# Reading a charged helix end: an antibody against a VRR-NUC domain

Near the end of one helix on this target sits a glutamate that an antibody can grip from several directions, with a second glutamate right beside it. Just behind them lies a greasy patch, and around the edges are loops rich in lysine. A binder here has to satisfy charge and bury oil at the same time.

The target is a VRR-NUC domain-containing protein, and the binder is an antibody Fv made of a VH and a VL chain. Structures and outcomes alike are computed: each effect comes from comparing how a structure prediction model scores the interfaces, and nothing was measured. Residues are numbered sequentially along each chain, so antibody numbers may differ from standard schemes.

Target sequence: MTPEAKVKRKITAKLKEMGAYYFYPMTGGYGRSGVPDIIGCYKSRFFGIEVKAGKNKPTALQMKNLREIEEQGGLALVVNEDNVSHIEEFLR

Starting binder, VH and VL: VH: EVQLQQSGPELVKPGASVKISCKASGYIFLFFDMNWVKQSHGKNLEWIGLIKIADGETRYNQKFKGKATLTVDKSSRTAYMELLSLTSEDSAVYYCARFSQLMRGLNVWGAGTTVTVSS VL: DIQMTQTTSSLSASLGDRVTISCRASQDLKFGLHWYQQKPDGTVNLLIFYIDYLDSGVPSRFSGSGSGTDYSLTISNLEQEDIATYFCQQSYYTPMTFGGGTKLEIK

The two are predicted to dock like this:
């Protein structure tokens, strides 16, 4: 299991525990590029989470998608090993 | 374009109060917290506090409790900070700044409001 | 409160130089270290967030680095427009706190 996949499983374990609705968007080349790894809704608020491992950072396209989510009132997050424990606090 | 327009400079006497404003444009005001930052002597930056626009909830740096009061008028998209019982230590430039949860940082700043407390 | 220290309060350099501005925190900041640029007219812009991510529109001659308690902002190939004061800031702990700033002047 890759380091990023380990972080992703920790995030979704937290989301499941919180009762959040979430899914992994699959674009198949026909959808929007650079969408967050996890998209969902928690207590009436749309969220998108970009999952990273170590010092990896979002691409410019991924960041563009995250900024658009935030500007529309959603929660846009970049999560790695260092902040995954705070996910519930971020989504509150 | 996202902008924060602050009120003009203030020259005030010790013991008085002052209320400065920060008008937001170019984004949906309700979706972002407004923060205030003090800059003393052209250098030292201190976080004063924030107001959540949606419900008016405030959080203050303990150092500024009792000195600063943060309010908002949603209909005019304007945040306010009132400084009470002014002394020479309150002479500073005061900035409003929008917080981005994505960046966890202050991504848009006003131009600042200079407050000068003169005896 | 988290102490943020920029030991160099001012520095002078020539156009085209490479400079590094240091920032030290009293505790591990994890991800939560940012850099701001304050121009001489007082205008403040977010420059770098999350240690090393350049904000939109920031020239690639700016870079950030560091981990734990030690962080740096590097400016390569200095230009006239880089005359400014640079502040590090942490937002991992409440209250958020700033370094004392490093004023950059060009000879």
């Amino acid at each position: 299991m890759t380091p990023e996949a380990k972080v992703k499983r920790k995030i979704t374990a937290k989301l499941k525990e919180m009762g959040a609705y979430y899914f992994y968007p699959m674009t198949g080349g026909y959808g929007r590029s650079g969408v967050p790894d996890i998209i969902g809704c928690y207590k009436s608020r749309f969220f998108g989470i970009e999952v990273k491992a170590g010092k990896n950072k979002p691409t410019a396209l991924q960041m563009k998608n995250l900024r658009e989510i935030e500007e529309q009132g959603g929660l846009a997050l970049v999560v790695n090993e260092d902040n995954v424990s705070h996910i519930e606090e971020f989504l509150r | 374009e996202v902008q924060l327009q602050q009120s003009g400079p203030e020259l005030v006497k010790p013991g008085a109060s002052v209320k400065i404003s920060c008008k937001a444009s170019g984004y949906i005001f309700l979706f972002f917290d407004m923060n205030w930052v003090k800059q003393s002597h052209g250098k030292n930056l201190e976080w004063i506090g924030l107001i959540k626009i949606a419900d008016g909830e405030t959080r203050y740096n303990q150092k500024f409790k009792g000195k600063a009061t943060l309010t908002v008028d949603k209909s005019s998209r304007t945040a306010y900070m009132e400084l009470l019982s002014l002394t020479s230590e309150d002479s500073a430039v005061y900035y409003c700044a929008r917080f981005s949860q994505l960046m966890r940082g202050l991504n848009v700043w006003g131009a600042g409001t200079t407050v000068t407390v003169s005896s | 409160d988290i102490q943020m220290t920029q030991t160099t309060s001012s520095l002078s350099a020539s156009l085209g130089d490479r400079v590094t501005i240091s920032c030290r925190a009293s505790q591990d900041l994890k991800f939560g270290l940012h850099w701001y640029q304050q121009k001489p007219d007082g205008t403040v812009n977010l420059l770098i967030f999350y240690i090393d991510y350049l904000d939109s529109g920031v020239p690639s001659r700016f870079s950030g680095s560091g981990s734990g308690t030690d962080y740096s902002l590097t400016i390569s190939n200095l230009e006239q427009e880089d005359i400014a004061t640079y502040f590090c800031q942490q937002s991992y702990y409440t209250p958020m706190t700033f370094g004392g700033g490093t004023k950059l002047e060009i000879k």

The first glutamate is target E70. In the starting model, VH S100 hydrogen-bonds to it, as do the backbones of VH Q101 and VH L102. VH R98 forms a salt bridge with its neighbour, target E71. VH L102 also reaches the greasy patch around target M63, L66 and A76, while VL covers M63 and the nearby loops. This starting design is the first reference. Each variant is compared with the current reference, and replaces it only if predicted to be better.

## 1. VH Q101R

Is VH Q101R, an edit in CDR-H3, an upgrade?

Result: No, more of a sidegrade by prediction, so the reference stays. Q101 bonds to target E70 through its backbone, and R101 keeps that bond. The new side chain lies along target L75 and hydrogen-bonds to the backbone of F90, but it also brings a positive charge near target R45. The likely reading is that the new contacts and the repulsion roughly cancel.

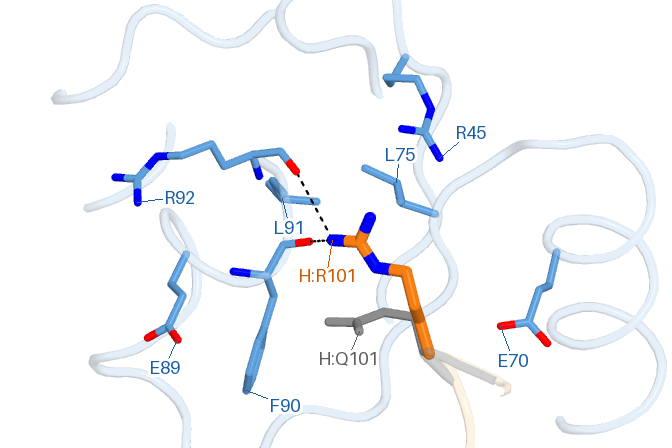
VH Q101R beside target R45, E70, L75 and F90, with the old side chain in gray, the new one in orange and the target's residues in blue. Here and below, any dashes link polar atoms that lie close in one sampled model; the discussion ignores those that don't recur across predictions.

## 2. VH L102I

With respect to the target, does the VH L102I variant bind more tightly than the reference?

Result: No; predicted binding is weaker, and the starting design remains the reference. L102, in CDR-H3, nestles among target M63, L66, R67 and A76. I102 keeps the backbone bond to E70 and gains contact with L77, but loses M63. Nearby, VH R104 also comes away from target F90. Both side chains are equally oily and the same size, so the difference is probably one of shape.

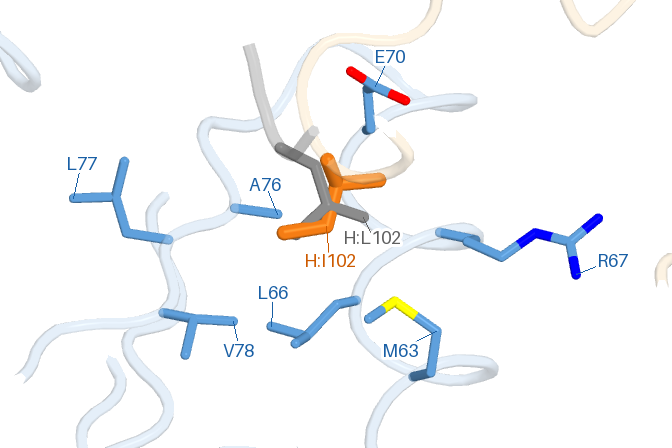
VH L102I in the patch formed by target M63, L66, R67, A76 and L77.

## 3. VL D55S

Would VL D55S, in CDR-L2, strengthen how the binder grips the target?

Result: No, predicted binding stays roughly where it was, and the reference is unchanged. D55 forms a salt bridge with target R67; S55 is too short and uncharged to replace it, and makes no lasting contact. Losing a salt bridge at so little cost suggests that this one contributes little to the predicted grip.

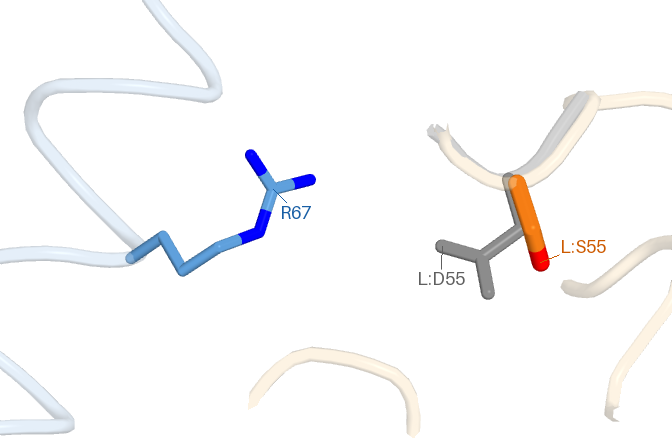
VL D55S opposite target R67.

## 4. VH R98I

Suppose someone swapped in VH R98I, in CDR-H3. Would that be an upgrade for binding?

Result: No, a large downgrade by prediction; the reference holds. R98 pairs its positive charge with target E71. I98 has no charge to offer and touches nothing on the target consistently. The neighbouring aromatics shift too, with VH F31 leaving Q72 and VH F32 leaving E71. An oily side chain is likely a poor substitute for a positive one facing a glutamate.

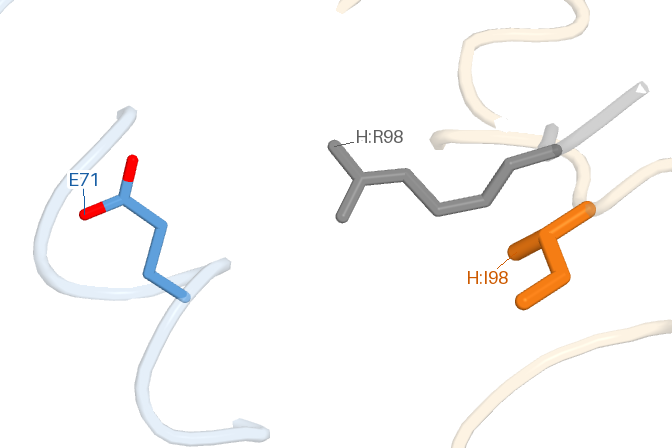
VH R98I facing target E71.

## 5. VH L102F

If the VH L102F variant were made, would it lose grip on the target?

Result: Yes, its grip would be expected to loosen, so the reference stays. F102 still meets target M63, L66, R67 and A76, and adds E70. Its backbone, however, now bonds to the backbone of A76 instead of to E70, and the salt bridge between VH R98 and target E71 disappears. A new one, between VH E57 and target R92, doesn't make up the difference. Phenylalanine is probably too large for a spot that leucine fills well.

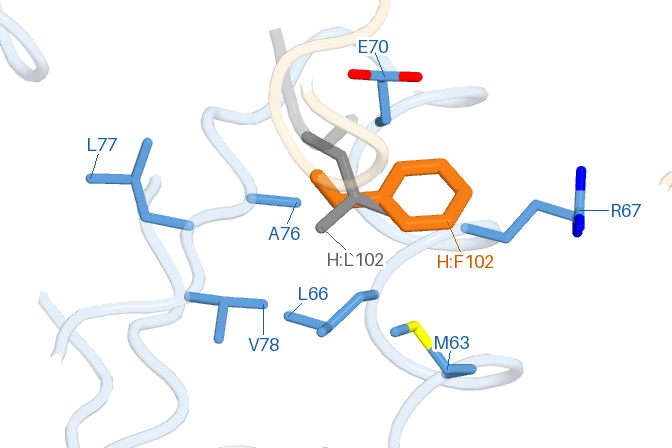
VH L102F among target M63, L66, R67, E70 and A76.

## 6. VH S100N

Is VH S100N, another CDR-H3 edit, an upgrade?

Result: No, a predicted downgrade, and the reference is kept. Both S100 and N100 hydrogen-bond to target E70, so that bond can't explain the drop. What changes is the surroundings: VH F32 loses E70, and VH F31 moves from Q72 and G73 to R45. VH K52 gains a salt bridge with target E89, without rescuing the variant. The extra bulk of asparagine may be what disturbs the neighbours.

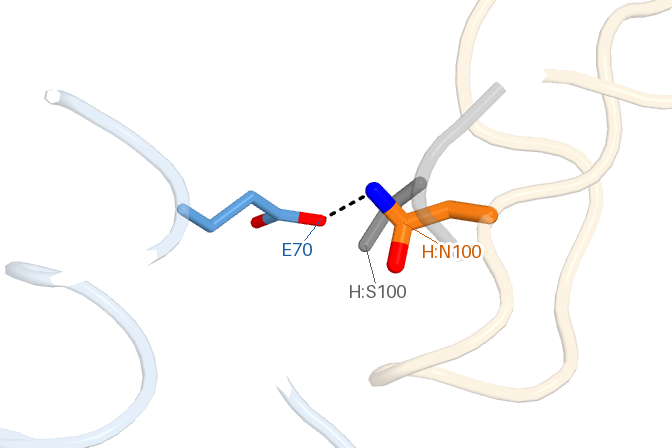
VH S100N next to target E70.

## 7. VH I28P + K52Y + A54E

With respect to the target, does the variant carrying VH I28P + K52Y + A54E, one edit in CDR-H1 and two in CDR-H2, bind more tightly than the reference?

Result: Yes, it is predicted to bind more tightly, and it becomes the new reference. I28 only grazes target E71, whereas P28 rests against E71, Q72 and G73. K52 has no steady partner, while Y52 lies against R92. Residue 54 makes no lasting contact before or after. Swapping a lysine for an uncharged ring beside an arginine is sensible chemistry, but the three edits came together, so none can be credited alone.

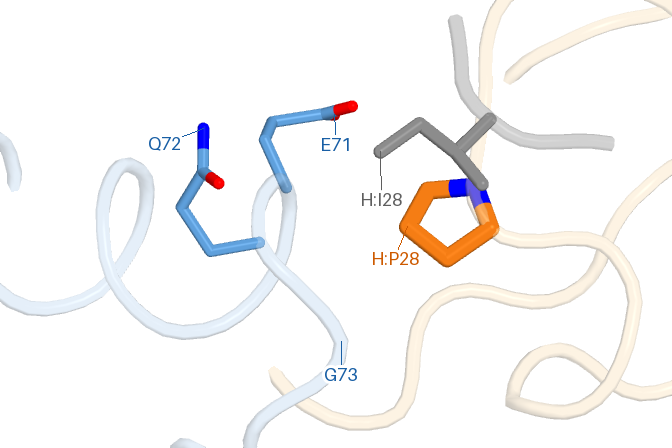
VH I28P, one of the three edits, beside target E71, Q72 and G73.

## 8. VH Q101R, on the new reference

Would VH Q101R strengthen how the binder grips the target now that the background has changed?

Result: No, predicted binding again stays roughly where it was, and the reference from trial 7 is retained. The backbone bond to E70 survives once more. The side chain trades L77 for L75 and hydrogen-bonds to the backbone of R92, while its charge sits close to target R45. As before, gain and repulsion plausibly balance.

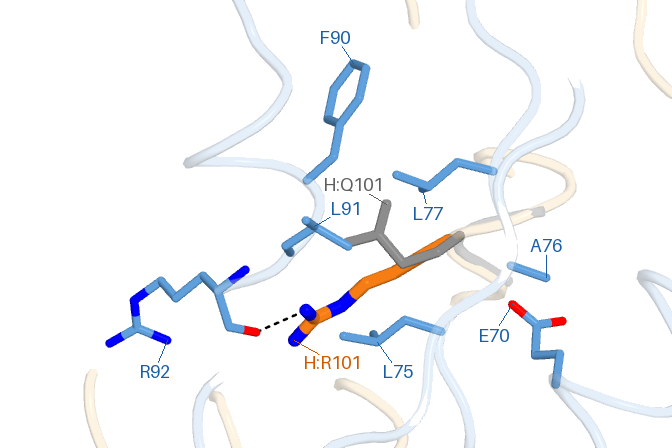
VH Q101R in the new background, near target E70, L75, L77 and R92.

## 9. VH M103R

Suppose someone swapped in VH M103R, in CDR-H3. Would that be an upgrade for binding?

Result: No, more of a wash by prediction, with no change of reference. M103 has only a glancing contact with target R67. R103 forms a salt bridge with E70 but sits near the positive R67, and VL D55 loses its own salt bridge with R67. One attraction seems to be bought at the price of another.

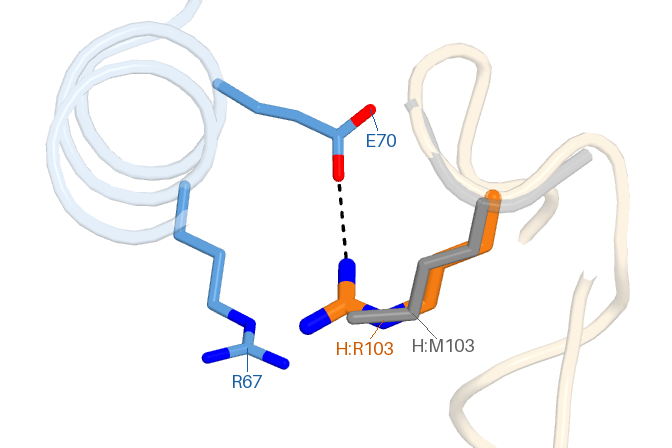
VH M103R between target R67 and E70.

## 10. VH F31Y

If the VH F31Y variant were made, would it lose grip on the target?

Result: No, its predicted grip stays the same, and so does the reference. F31, in CDR-H1, lies against target R45 and G73. Y31 does too, and its backbone adds a hydrogen bond to R45. The tyrosine's extra hydroxyl has no recorded partner on the target, so the added polarity appears to bring little.

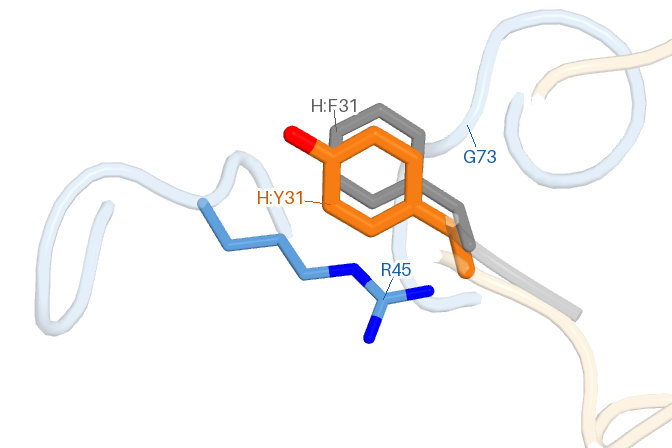
VH F31Y over target R45 and G73.

## 11. VL K30N

Is VL K30N, in CDR-L1, an upgrade?

Result: No, a predicted downgrade; the reference stands. K30 lies against target D82, opposite charges side by side. N30 hydrogen-bonds to D82 but carries no charge, which may be why it is the weaker partner. Contacts also thin out on the other chain, where VH P28 leaves E71 and Q72 and VH Y52 leaves R92.

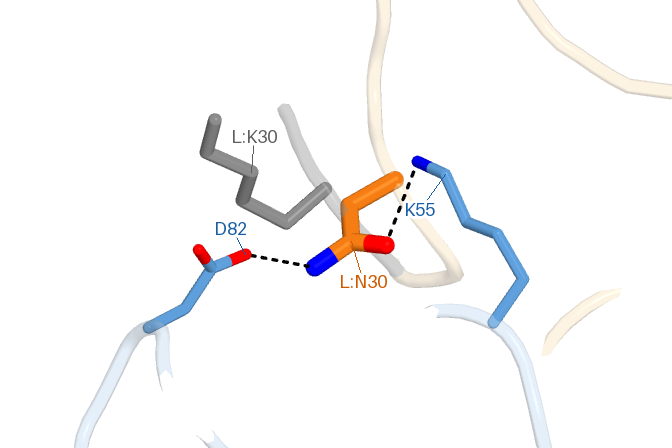
VL K30N near target D82 and K55.

## 12. VL F49I

With respect to the target, does the VL F49I variant bind more tightly than the reference?

Result: No; binding is predicted to be weaker, and the reference is not replaced. F49 is a framework residue, yet its ring rests on target M63. I49 is smaller and makes no lasting contact there. The simplest inference is that the side chain needs phenylalanine's size to cover the methionine.

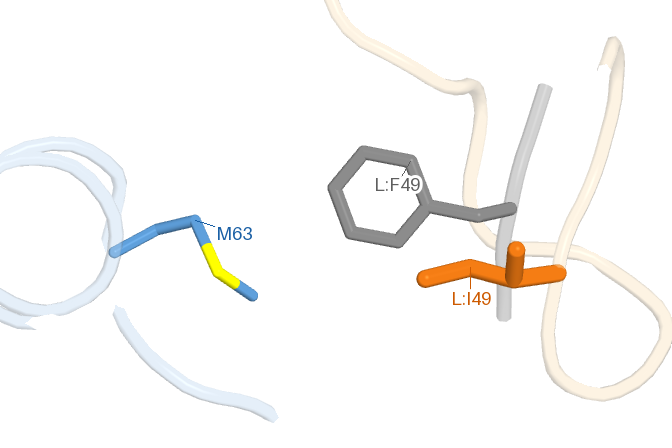
VL F49I facing target M63.

## 13. VH F31G

Would VH F31G strengthen how the binder grips the target?

Result: Yes, it is predicted to strengthen binding, and this variant becomes the reference. The ring's contacts with target R45 and G73 vanish, leaving a backbone hydrogen bond to R45. That bond alone can't explain the gain, because Y31 makes it too without improving the prediction. What glycine does differently is remove the bulky ring, which was probably a poor match for this polar spot.

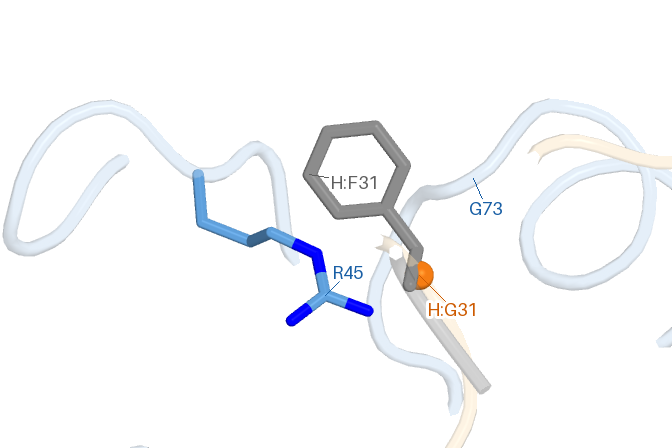
VH F31G beside target R45 and G73.

## 14. VH P28H + D55Q + R59Y

Suppose someone swapped in VH P28H + D55Q + R59Y, one edit in CDR-H1 and two in CDR-H2. Would that be an upgrade for binding?

Result: No, a downgrade by prediction, so the trial 13 variant remains the reference. H28 keeps P28's contacts with target Q72 and G73. VH D55 gives up a salt bridge with target R92, and Q55 offers only a hydrogen bond to that residue's backbone. R59 sits near R92 with the same charge; Y59 avoids the clash but finds no steady contact. The lost salt bridge is a plausible culprit, though the edits weren't separated.

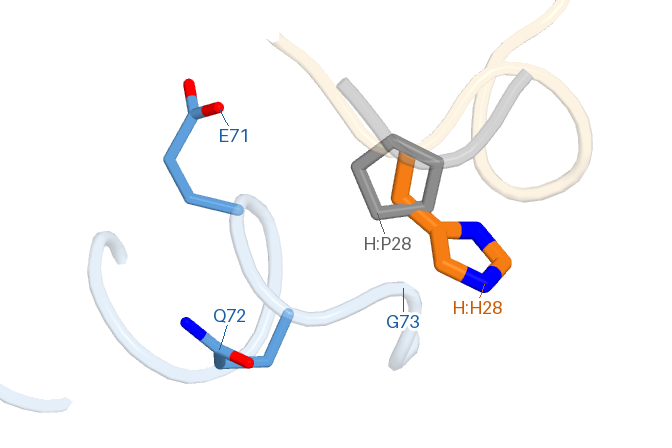
VH P28H, one of the three edits, near target E71, Q72 and G73.

## 15. VH S100N + VL K30R + VL F31Q

If the variant with VH S100N + VL K30R + VL F31Q were made, would it lose grip on the target?

Result: Yes, its grip would be expected to loosen greatly, and the reference is kept. In the reference, VH S100 bonds to target E70, VL K30 lies by D82, and VL F31 covers K55 and K57. The model can't place the variant reliably, so its new contacts can't be read or used to explain the result. S100N was already unfavorable alone in trial 6, but the blame can't be divided here.

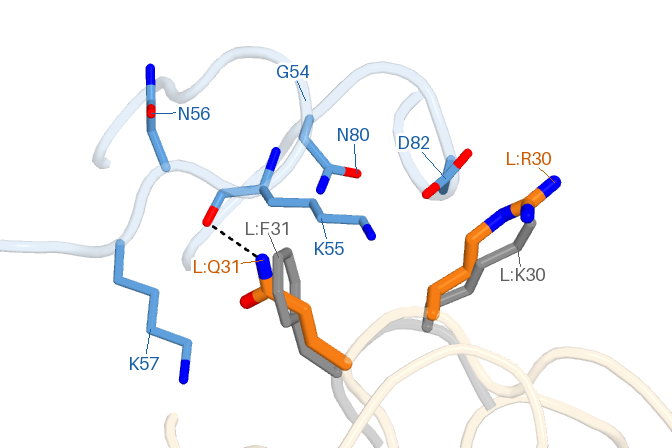
VL K30R and F31Q around target K55, K57, N80 and D82.

## 16. VH P28V + VH S100E + VL D52S

Is VH P28V + VH S100E + VL D52S an upgrade?

Result: No, a large predicted downgrade, leaving the reference in place. Here too the variant has no trustworthy placement. In the reference, P28 rests on target Q72 and G73, S100 bonds to E70, and VL D52 forms a salt bridge with K57. E100 would bring a negative charge towards two glutamates, and S52 can't supply the charge that D52 did. Either could hurt, but the trial doesn't isolate them.

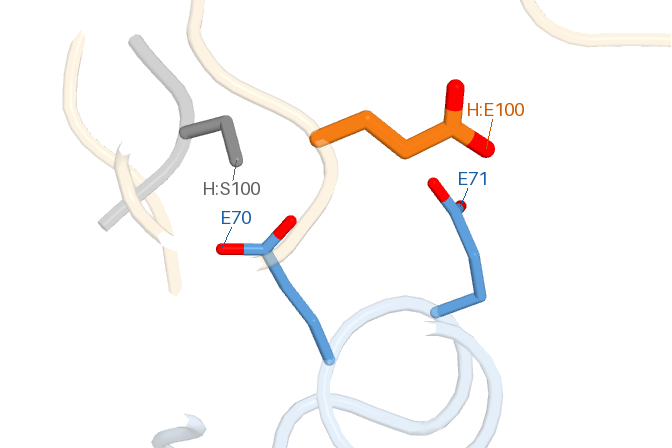
VH S100E, laid onto the earlier design's pose, near target E70 and E71.

## 17. VL Y53P

With respect to the target, does the VL Y53P variant bind more tightly than the reference?

Result: No; predicted binding is weaker, and the reference carries on. Y53, in CDR-L2, lies against target K57 and M63, and its side chain hydrogen-bonds to the backbone of P58. P53 has neither the ring nor the hydroxyl, and only brushes K57. VL Y92 also loses contact with D82. Losing an aromatic side chain that does two jobs is the likely cost.

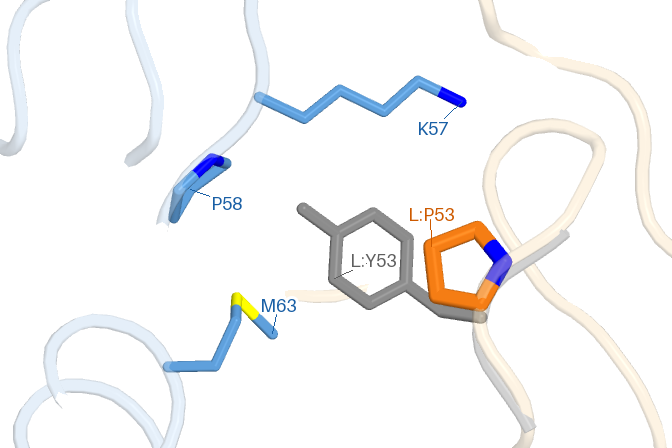
VL Y53P beside target K57, P58 and M63.

## 18. VL F31L

Would VL F31L, in CDR-L1, strengthen how the binder grips the target?

Result: Yes, it is predicted to strengthen binding, and it becomes the reference. F31 touches target K55 and K57, while L31 touches only K55. VL Y50 now lies against K57, though its backbone bond there is lost, and VL F49 leaves R67. The contacts don't clearly account for the gain; perhaps the smaller side chain makes room for Y50.

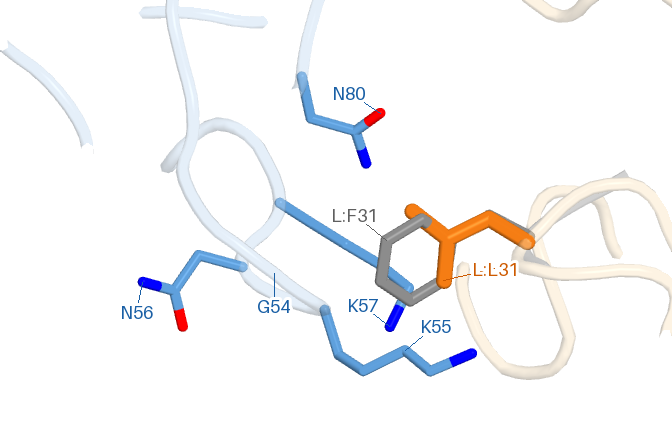
VL F31L near target K55, K57 and N80.

## The final design

The last reference is the overall best, and its predicted binding is far better than the start's. It carries VH I28P, F31G, K52Y and A54E, plus VL F31L.

Final binder, VH and VL: VH: EVQLQQSGPELVKPGASVKISCKASGYPFLGFDMNWVKQSHGKNLEWIGLIYIEDGETRYNQKFKGKATLTVDKSSRTAYMELLSLTSEDSAVYYCARFSQLMRGLNVWGAGTTVTVSS VL: DIQMTQTTSSLSASLGDRVTISCRASQDLKLGLHWYQQKPDGTVNLLIFYIDYLDSGVPSRFSGSGSGTDYSLTISNLEQEDIATYFCQQSYYTPMTFGGGTKLEIK

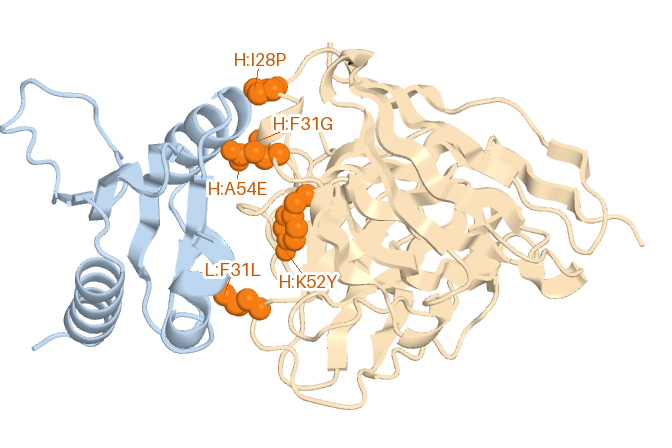
The whole final complex, with the target in pale blue, the binder in pale orange and the side chains that differ from the start as orange spheres.

## What this target wants from a binder

The predictions favor a CDR-H3 that meets the two glutamates with the right charge and size. VH 98 should be positive to pair with target E71. VH 100 is best kept as a small, polar serine beside E70: asparagine alone is worse, and glutamate appears only in a failed combination. VH 102 favors leucine against M63, L66, R67 and A76, with both isoleucine and phenylalanine predicted to be weaker.

On VL, the predictions favor aromatic rings at 49 and 53 to cover M63 and, from 53, K57 and P58. A lysine at VL 30 suits target D82 better than asparagine does. At VL 31, leucine beats phenylalanine, while glutamine was tried only in company.

Near target R45, VH 31 favors glycine over a large ring. Around R92, acids at VH 55 and 57 make sensible partners, but the evidence for keeping VH D55 comes from a combined trial. Proline at VH 28 and tyrosine at VH 52 arrived together, so their separate worth is unknown.

Some positions look forgiving: VH 101 and VH 103 accept arginine, and VL 55 accepts serine, with little predicted change. The main things to avoid are losing the positive charge opposite E71, reshaping the leucine in the greasy patch, and trimming the VL aromatics that cover M63.